Researcher: The target is the tRNA-binding domain of methionine--tRNA ligase from Parabacteroides distasonis: DFMKLDIRVGTVLECVKVPKADKLLQFRIDDGLEKRTIVSGIAQHYKPEELVGKQVCFIANLAPRKLKGIVSEGMILSAENFDGKLAVITPEKEVKPGSEVK

The starting nanobody, numbered sequentially along its chain, is: QVQLVESGGGLVQAGGSLRLSCAASGYTSSVVAIGWFRQAPGKEREGVAAMILSDDYPLYADSVKGRFTISRDKGKNTVYLQMDSLKPEDTATYYCAAVDLLLGKGDFTQWGQGTQVTVSS

The predicted pose of the binder on its target:
């Protein structure tokens, strides 16, 4: 009960680098209900323009936390292989924003 | 599928410390979180701490915040639970569990066999 993660699909509406934080990207995500801000440490692996319009999987039920002055309302999920390559997890086909990962 | 093996449990006096280890083996590439749960006899299983592996982000139950620390060693596929300032009410069987996206739904579906922690007063 404590640790049931609410994992959803969201659409990246905007993505920008966080000023003075080389490793952080700031996302505006359509979560199917509203728009939420998520900050993620994947800037070394992605340029913002690669991600706008993509769908990503994210954890929706984390307490907000502040990263470099920005309130982050979730966490984007990624797969990282052992040689340090990282890929965001996306649905193969487009689904409605807010769809549960099942 | 991922397999999880816990170790590090034992008997300790109140105020003492233990470190639990959860070794993950098998297919791990779709595991997105590893967590610790505990269950005392006659009580429901409860979550203790978890780590979301993409950012090493820790989550803690309120009852253990400030006393327990979750960490991991990426090179060994091992997640640790450092338990400090132990209290008798921390006595329980501690289980390691994983969320595997191939098994869906964000539930902890893969479980270890458990390791006993007993805190005497």

Modeller: All structures and binding effects discussed here are inferred by computation, not observed experimentally.

Researcher: The first candidate changes the binder with A33->H/G106->F. What do the original residues touch, and how does it fare?

Modeller: A33 in CDR1 grazes target L5, and G106 in CDR3 shares a backbone-to-backbone hydrogen bond with that leucine. The candidate underperforms in silico, so the starting design remains the baseline. No reliable bound arrangement emerges, and neither change can be blamed individually.

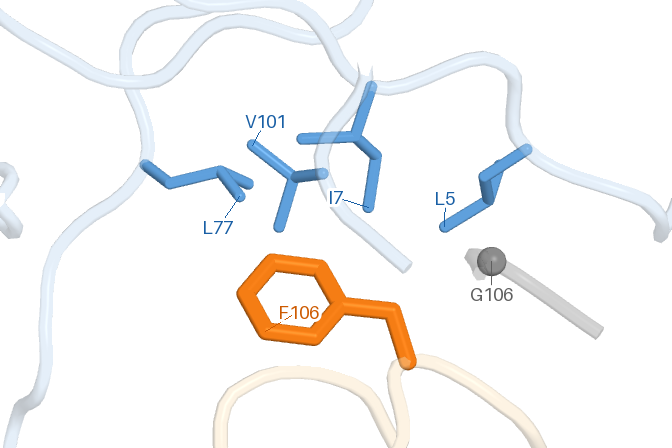
G106->F with target L5, I7, L77 and V101; in close-ups, old side chains are gray, new ones orange and target residues blue. Each close-up shows one of several predicted models, with close polar atoms joined by dashes; only those that persist from model to model count as bonds in the text.

Researcher: What about T28->H/K105->H?

Modeller: T28 in CDR1 brushes target F82, while K105 in CDR3 rests against target K102. Predicted affinity is about the same, and neither change is kept. H28 finds no lasting contact, whereas H105 hydrogen-bonds to target K4 and E100 and still touches K102. The added polar contacts bring the pair no evident gain.

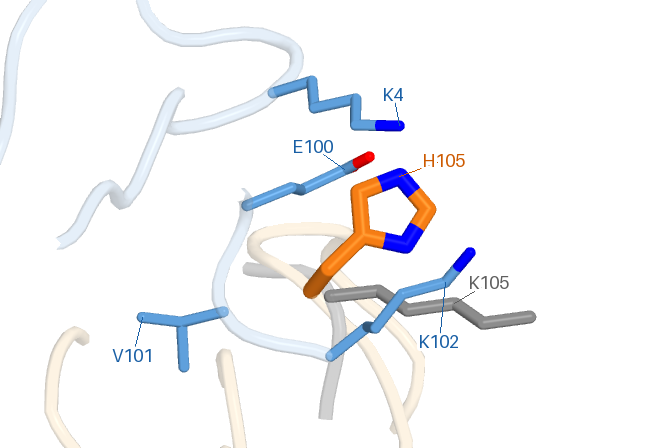
K105->H beside target K4, E100, V101 and K102.

Researcher: And G106->Y alone, at the glycine bonded to target L5?

Modeller: It is predicted to bind more weakly and is dropped. Its placement is too uncertain to describe contacts. One possibility is that an aromatic ring fits poorly where the two backbones come so close.

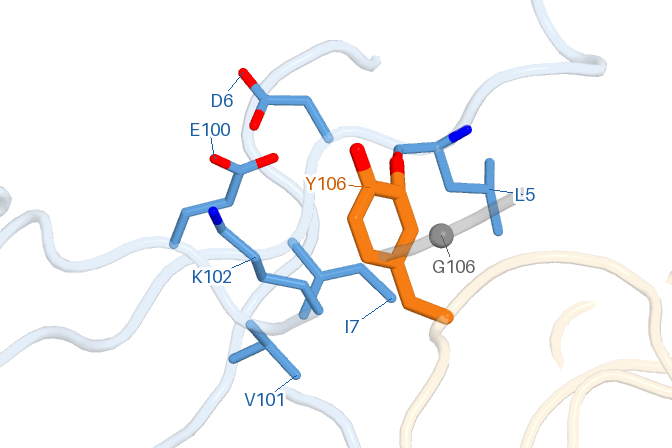
G106->Y near target L5, D6, I7 and V101.

Researcher: In CDR2, D55 lies against target M75. What does D55->E do?

Modeller: Predicted affinity rises, and this becomes the baseline. E55 keeps the M75 contact and forms a salt bridge with target R65, while binder S54 gains a hydrogen bond to the backbone of target S78. Glutamate's extra methylene probably lets the carboxylate reach the arginine with the loop comfortably seated.

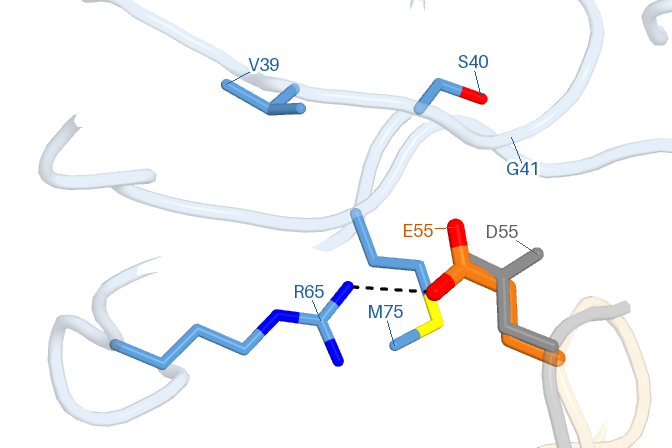
D55->E with target V39, S40, G41, R65 and M75.

Researcher: With E55 touching target R65 and M75, how does E55->A compare?

Modeller: It is computed to be unfavorable, so E55 stays. Alanine still touches M75 but cannot form the salt bridge. The binder also loses the S54 hydrogen bond and the contact between its L101 and target I7. Touching the methionine appears insufficient by itself.

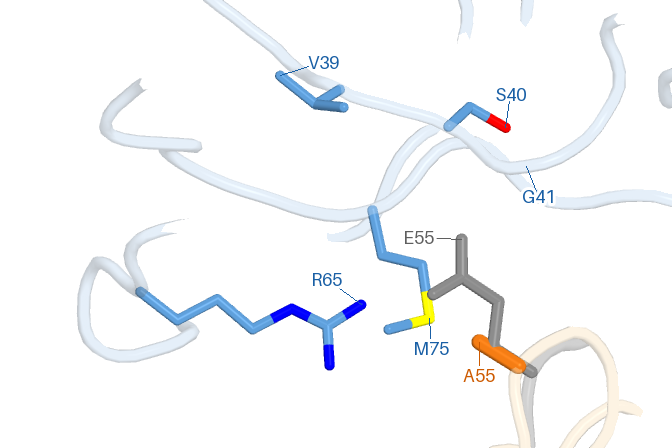
E55->A near target R65 and M75.

Researcher: What if the same glutamate takes the change E55->T?

Modeller: The candidate underperforms the baseline in silico and is set aside. Threonine retains the contact with target M75, but the salt bridge and the S54 hydrogen bond disappear. A short, neutral hydroxyl is presumably a poor substitute for a carboxylate facing arginine.

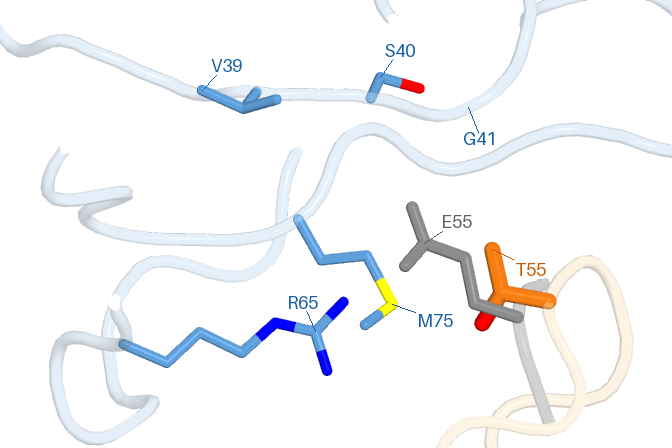
E55->T with target S40, R65 and M75.

Researcher: Next door, binder S54 bonds to the backbone of target S78. What happens with S54->Y?

Modeller: Predicted affinity falls, and serine is retained. Tyrosine bonds instead to the backbone of target G41 and lies against I42, S78 and L86. Those contacts do not explain the decline, though accommodating the rigid ring may carry a cost.

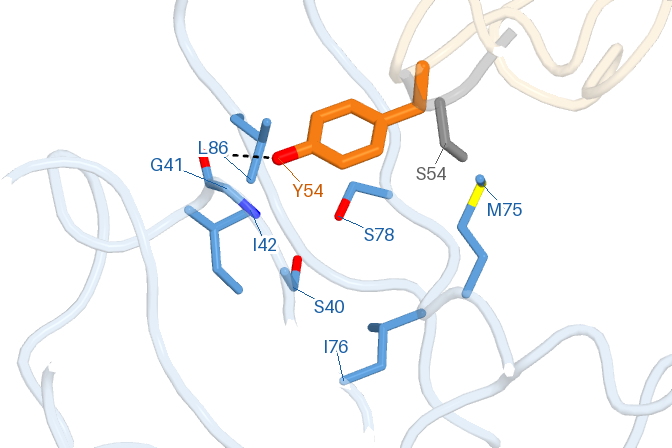
S54->Y among target G41, I42, S78 and L86.

Researcher: How about S54->K/E55->Q, replacing the partners of target S78 and R65 together?

Modeller: That candidate is predicted to bind far more weakly and is discarded. There is no trustworthy model of its complex. Removing a negative charge and adding a positive one near target R65 could be costly, but the two effects cannot be separated.

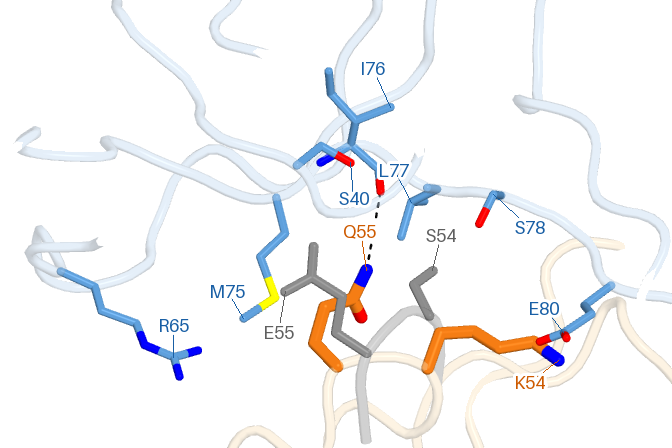
S54->K/E55->Q with target R65, M75, S78 and E80.

Researcher: Back in CDR3, K105 leans on target K102. What comes of K105->G?

Modeller: It outperforms the baseline in silico, so G105 is carried forward alongside E55. Glycine makes only glancing contact with target I7, V101 and K102. The benefit may come from removing a long, positive side chain beside a target lysine, or from letting the loop bend more freely.

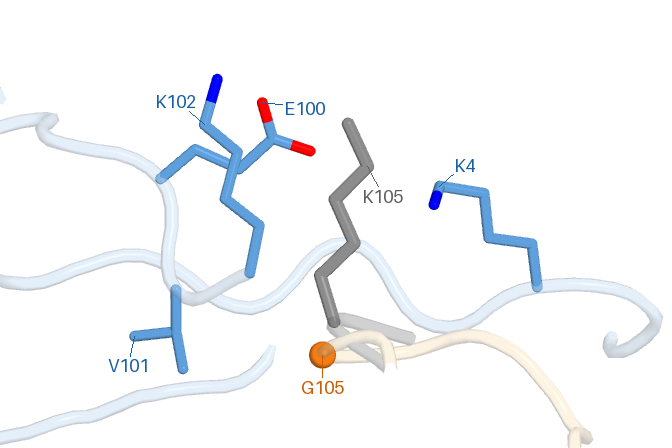
K105->G near target K4, E100, V101 and K102.

Researcher: That glycine only skims the target. What does G105->W give?

Modeller: Predicted affinity falls sharply, and G105 stays. Tryptophan presses against target I7, C57, V101 and K102. Elsewhere, binder A24 and T28 meet target F82 and the binder's V31 backbone bonds to target N81, while the S54 hydrogen bond and L101's contact with target I7 vanish. Such scattered differences suggest that the bulky ring shifts the whole binder.

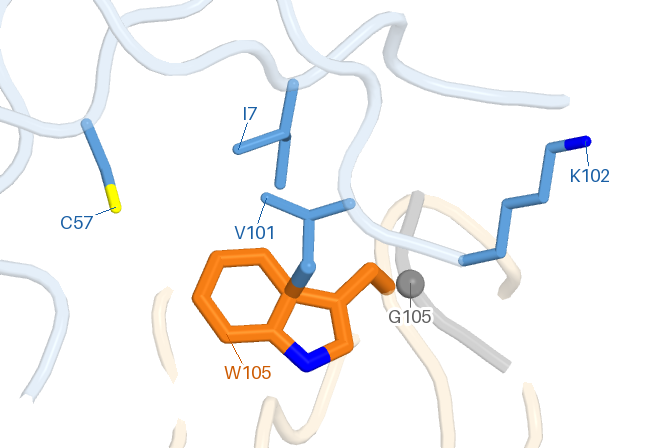
G105->W with target I7, C57, V101 and K102.

Researcher: What about S54->M, at the serine bonded to target S78?

Modeller: It is computed to be roughly neutral and is not adopted. Methionine trades the hydrogen bond for contact with target M75 and L77. Binder Y57, V99 and F108 gain contacts, while V32 and L101 lose some, so the gains and losses may cancel.

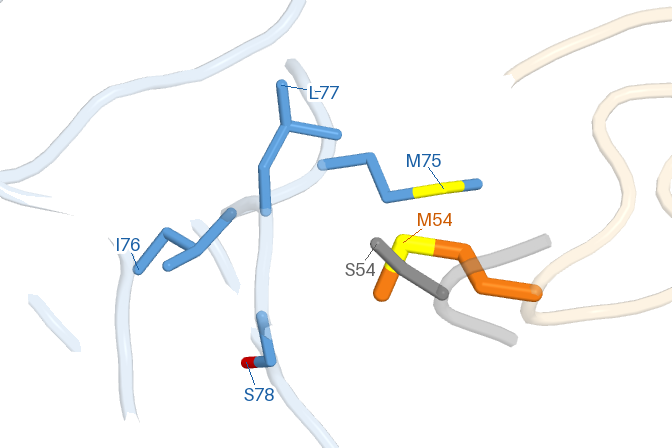
S54->M beside target M75, I76, L77 and S78.

Researcher: Consider G105->K/G106->R. The first glycine lightly touches target I7, V101 and K102, and the second bonds to target L5.

Modeller: The pair is computed to be strongly unfavorable, leaving the baseline unchanged. K105 hardly reaches target K102. R106 forms salt bridges with target D6 and E100 and touches I7, but it sits near the positive target R8, and the L5 bond is gone. Restoring lysine probably explains part of the drop, with repulsion and the lost backbone bond plausibly adding to it.

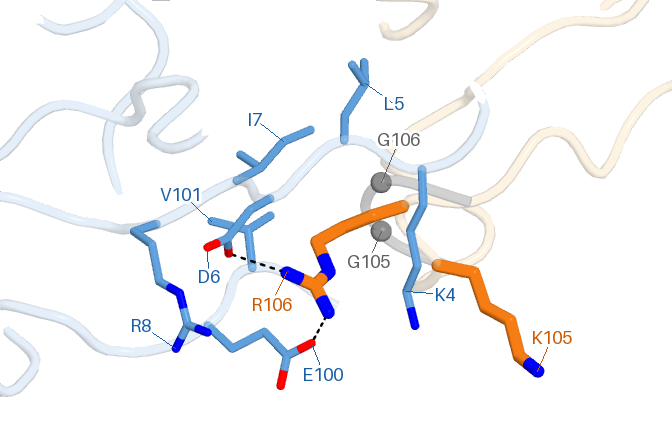
G105->K/G106->R with target L5, D6, I7, R8 and E100.

Researcher: And G106->S, at that same partner of target L5?

Modeller: Predicted affinity holds about level, so the baseline keeps glycine. Serine hydrogen-bonds to the L5 backbone and touches target I7, while binder L101 loses its I7 contact and binder A50 shifts from target F2 to M3. A small residue that preserves a bond to L5 seems tolerable.

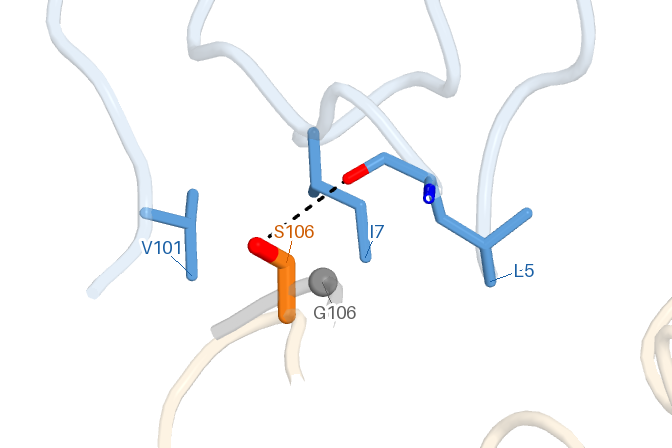
G106->S with target L5, I7 and V101.

Researcher: Returning to the glutamate against target R65 and M75, how does E55->I do?

Modeller: It is predicted to bind more weakly, and E55 remains. Isoleucine touches M75, but the salt bridge and the S54 hydrogen bond are lost, and binder D62 approaches the like-charged target D1. Hydrophobic bulk apparently cannot replace the charge pairing.

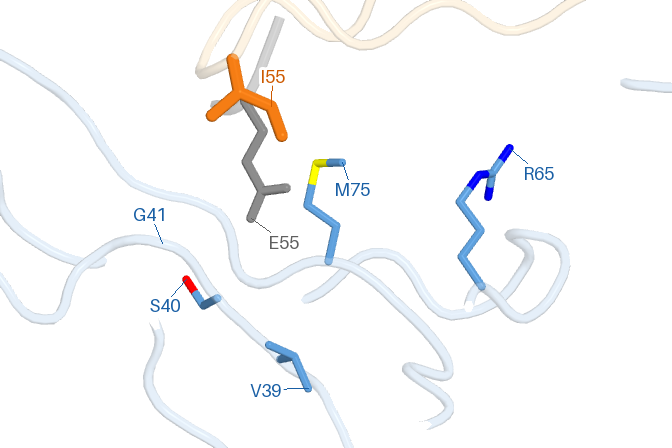
E55->I near target V39, R65 and M75.

Researcher: Binder Y57 in CDR2 also rests on target R65 and M75. What is the result of E55->D/Y57->R?

Modeller: The candidate underperforms in silico and is not kept. D55 does form a salt bridge with R65, but the S54 hydrogen bond goes. R57 touches target L62, R65 and M75 and bonds to the backbone of target A63, placing its positive charge near R65. The shorter acid, that repulsion, or both could be responsible.

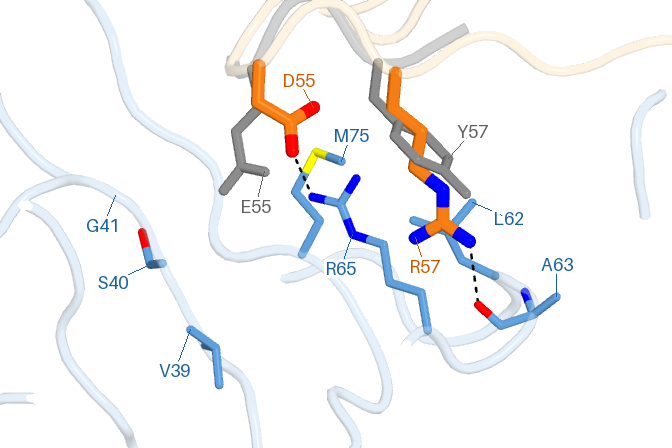
E55->D/Y57->R with target L62, A63, R65 and M75.

Researcher: What about A50->M/G106->S? A50 in CDR2 touches target F2, and G106 has its backbone bond to target L5.

Modeller: This candidate is predicted to bind more tightly, and both changes enter the baseline. M50 nestles against target M3 and L5, while S106 bonds to the L5 backbone and touches I7. Binder A61 now meets target F2, and binder S54 meets target L77. Since G106->S alone is about neutral, methionine's reach into this hydrophobic patch probably matters, although it may depend on the serine.

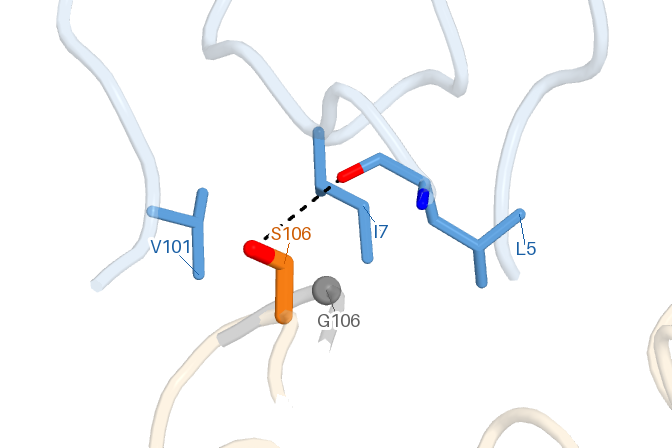
G106->S, one change of the pair, beside target L5, I7 and V101.

Researcher: S54 now touches target L77 as well as bonding to S78. What does S54->A do?

Modeller: Predicted affinity is essentially unchanged, and serine stays. Alanine lies against target M75 and L77 without the hydrogen bond. That suggests the bond is dispensable, and that its loss is unlikely to explain the position 55 results by itself.

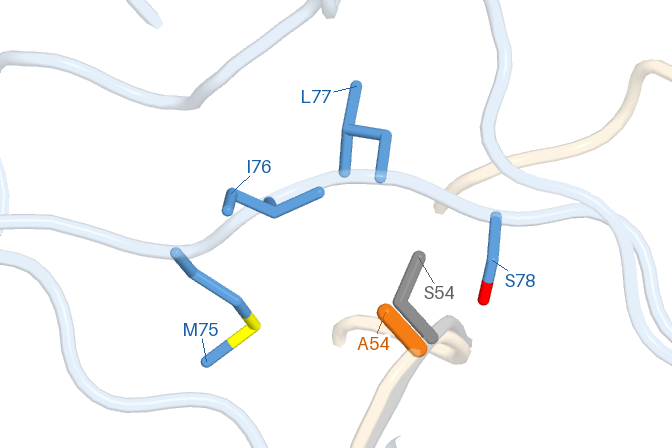
S54->A with target M75, I76, L77 and S78.

Researcher: In CDR3, L101 contacts target I89 and F108 contacts target M3. How does L101->F/F108->H fare?

Modeller: Predicted affinity falls steeply, and neither change is retained. F101 touches target I7, C57, L77, I89 and V101. H108 leaves M3 and bonds to the backbones of target V101 and K102, while binder M50 loses both M3 and L5. The binder seems to pull away from the target's N-terminal patch, though either change could be the cause.

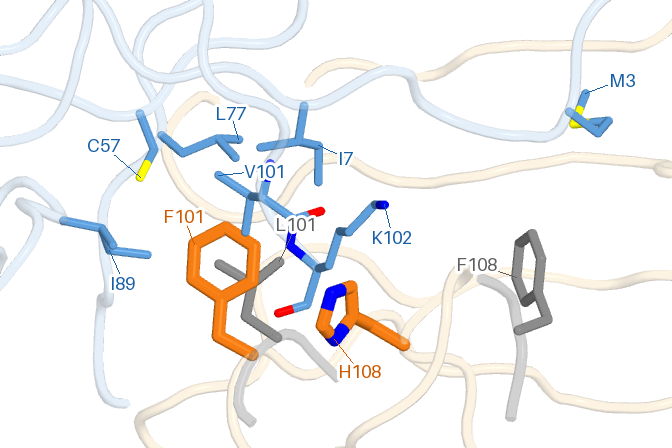
L101->F/F108->H with target M3, I7, I89, V101 and K102.

Researcher: Which design comes out best overall?

Modeller: The one carrying A50->M/D55->E/K105->G/G106->S. It far outperforms the starting nanobody in silico, with moderate confidence in its modelled interface. Its sequence is: QVQLVESGGGLVQAGGSLRLSCAASGYTSSVVAIGWFRQAPGKEREGVAMMILSEDYPLYADSVKGRFTISRDKGKNTVYLQMDSLKPEDTATYYCAAVDLLLGGSDFTQWGQGTQVTVSS

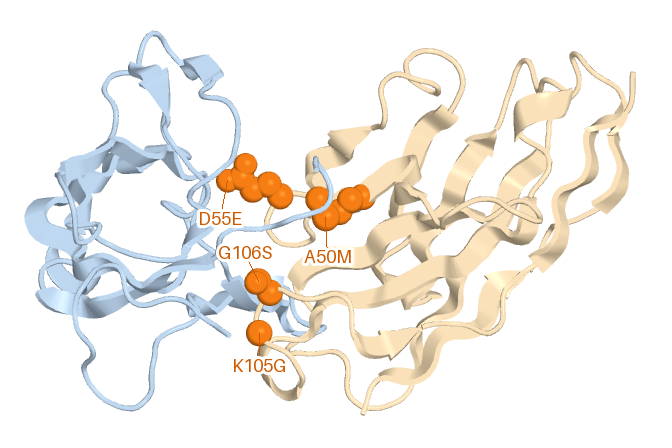
The whole final complex, with the target pale blue, the binder pale orange and side chains that differ from the start as orange spheres.

Researcher: What does this target want from a binder?

Modeller: The predictions favor hydrophobic coverage of target F2, M3 and L5, supplied by binder F37, M50, I52, L59, A61 and F108. Binder I52 and Y57 cover target L62 and M75, while binder V32 and L101 meet target L77 and I89, respectively. Beside this nonpolar surface, glutamate is preferred at binder position 55, apparently for both its charge and its reach toward target R65. Binder K74 also pairs with target E80, though no candidate tests it.

In CDR3, the predictions favor glycine at 105, and glycine or serine at 106 with a hydrogen bond to the backbone of target L5. Position 54 accepts serine, alanine or methionine. They disfavor tyrosine at 54, neutral replacements at 55, bulky side chains at 105 or 106, and new contacts that come at the expense of the hold on target M3 and L5.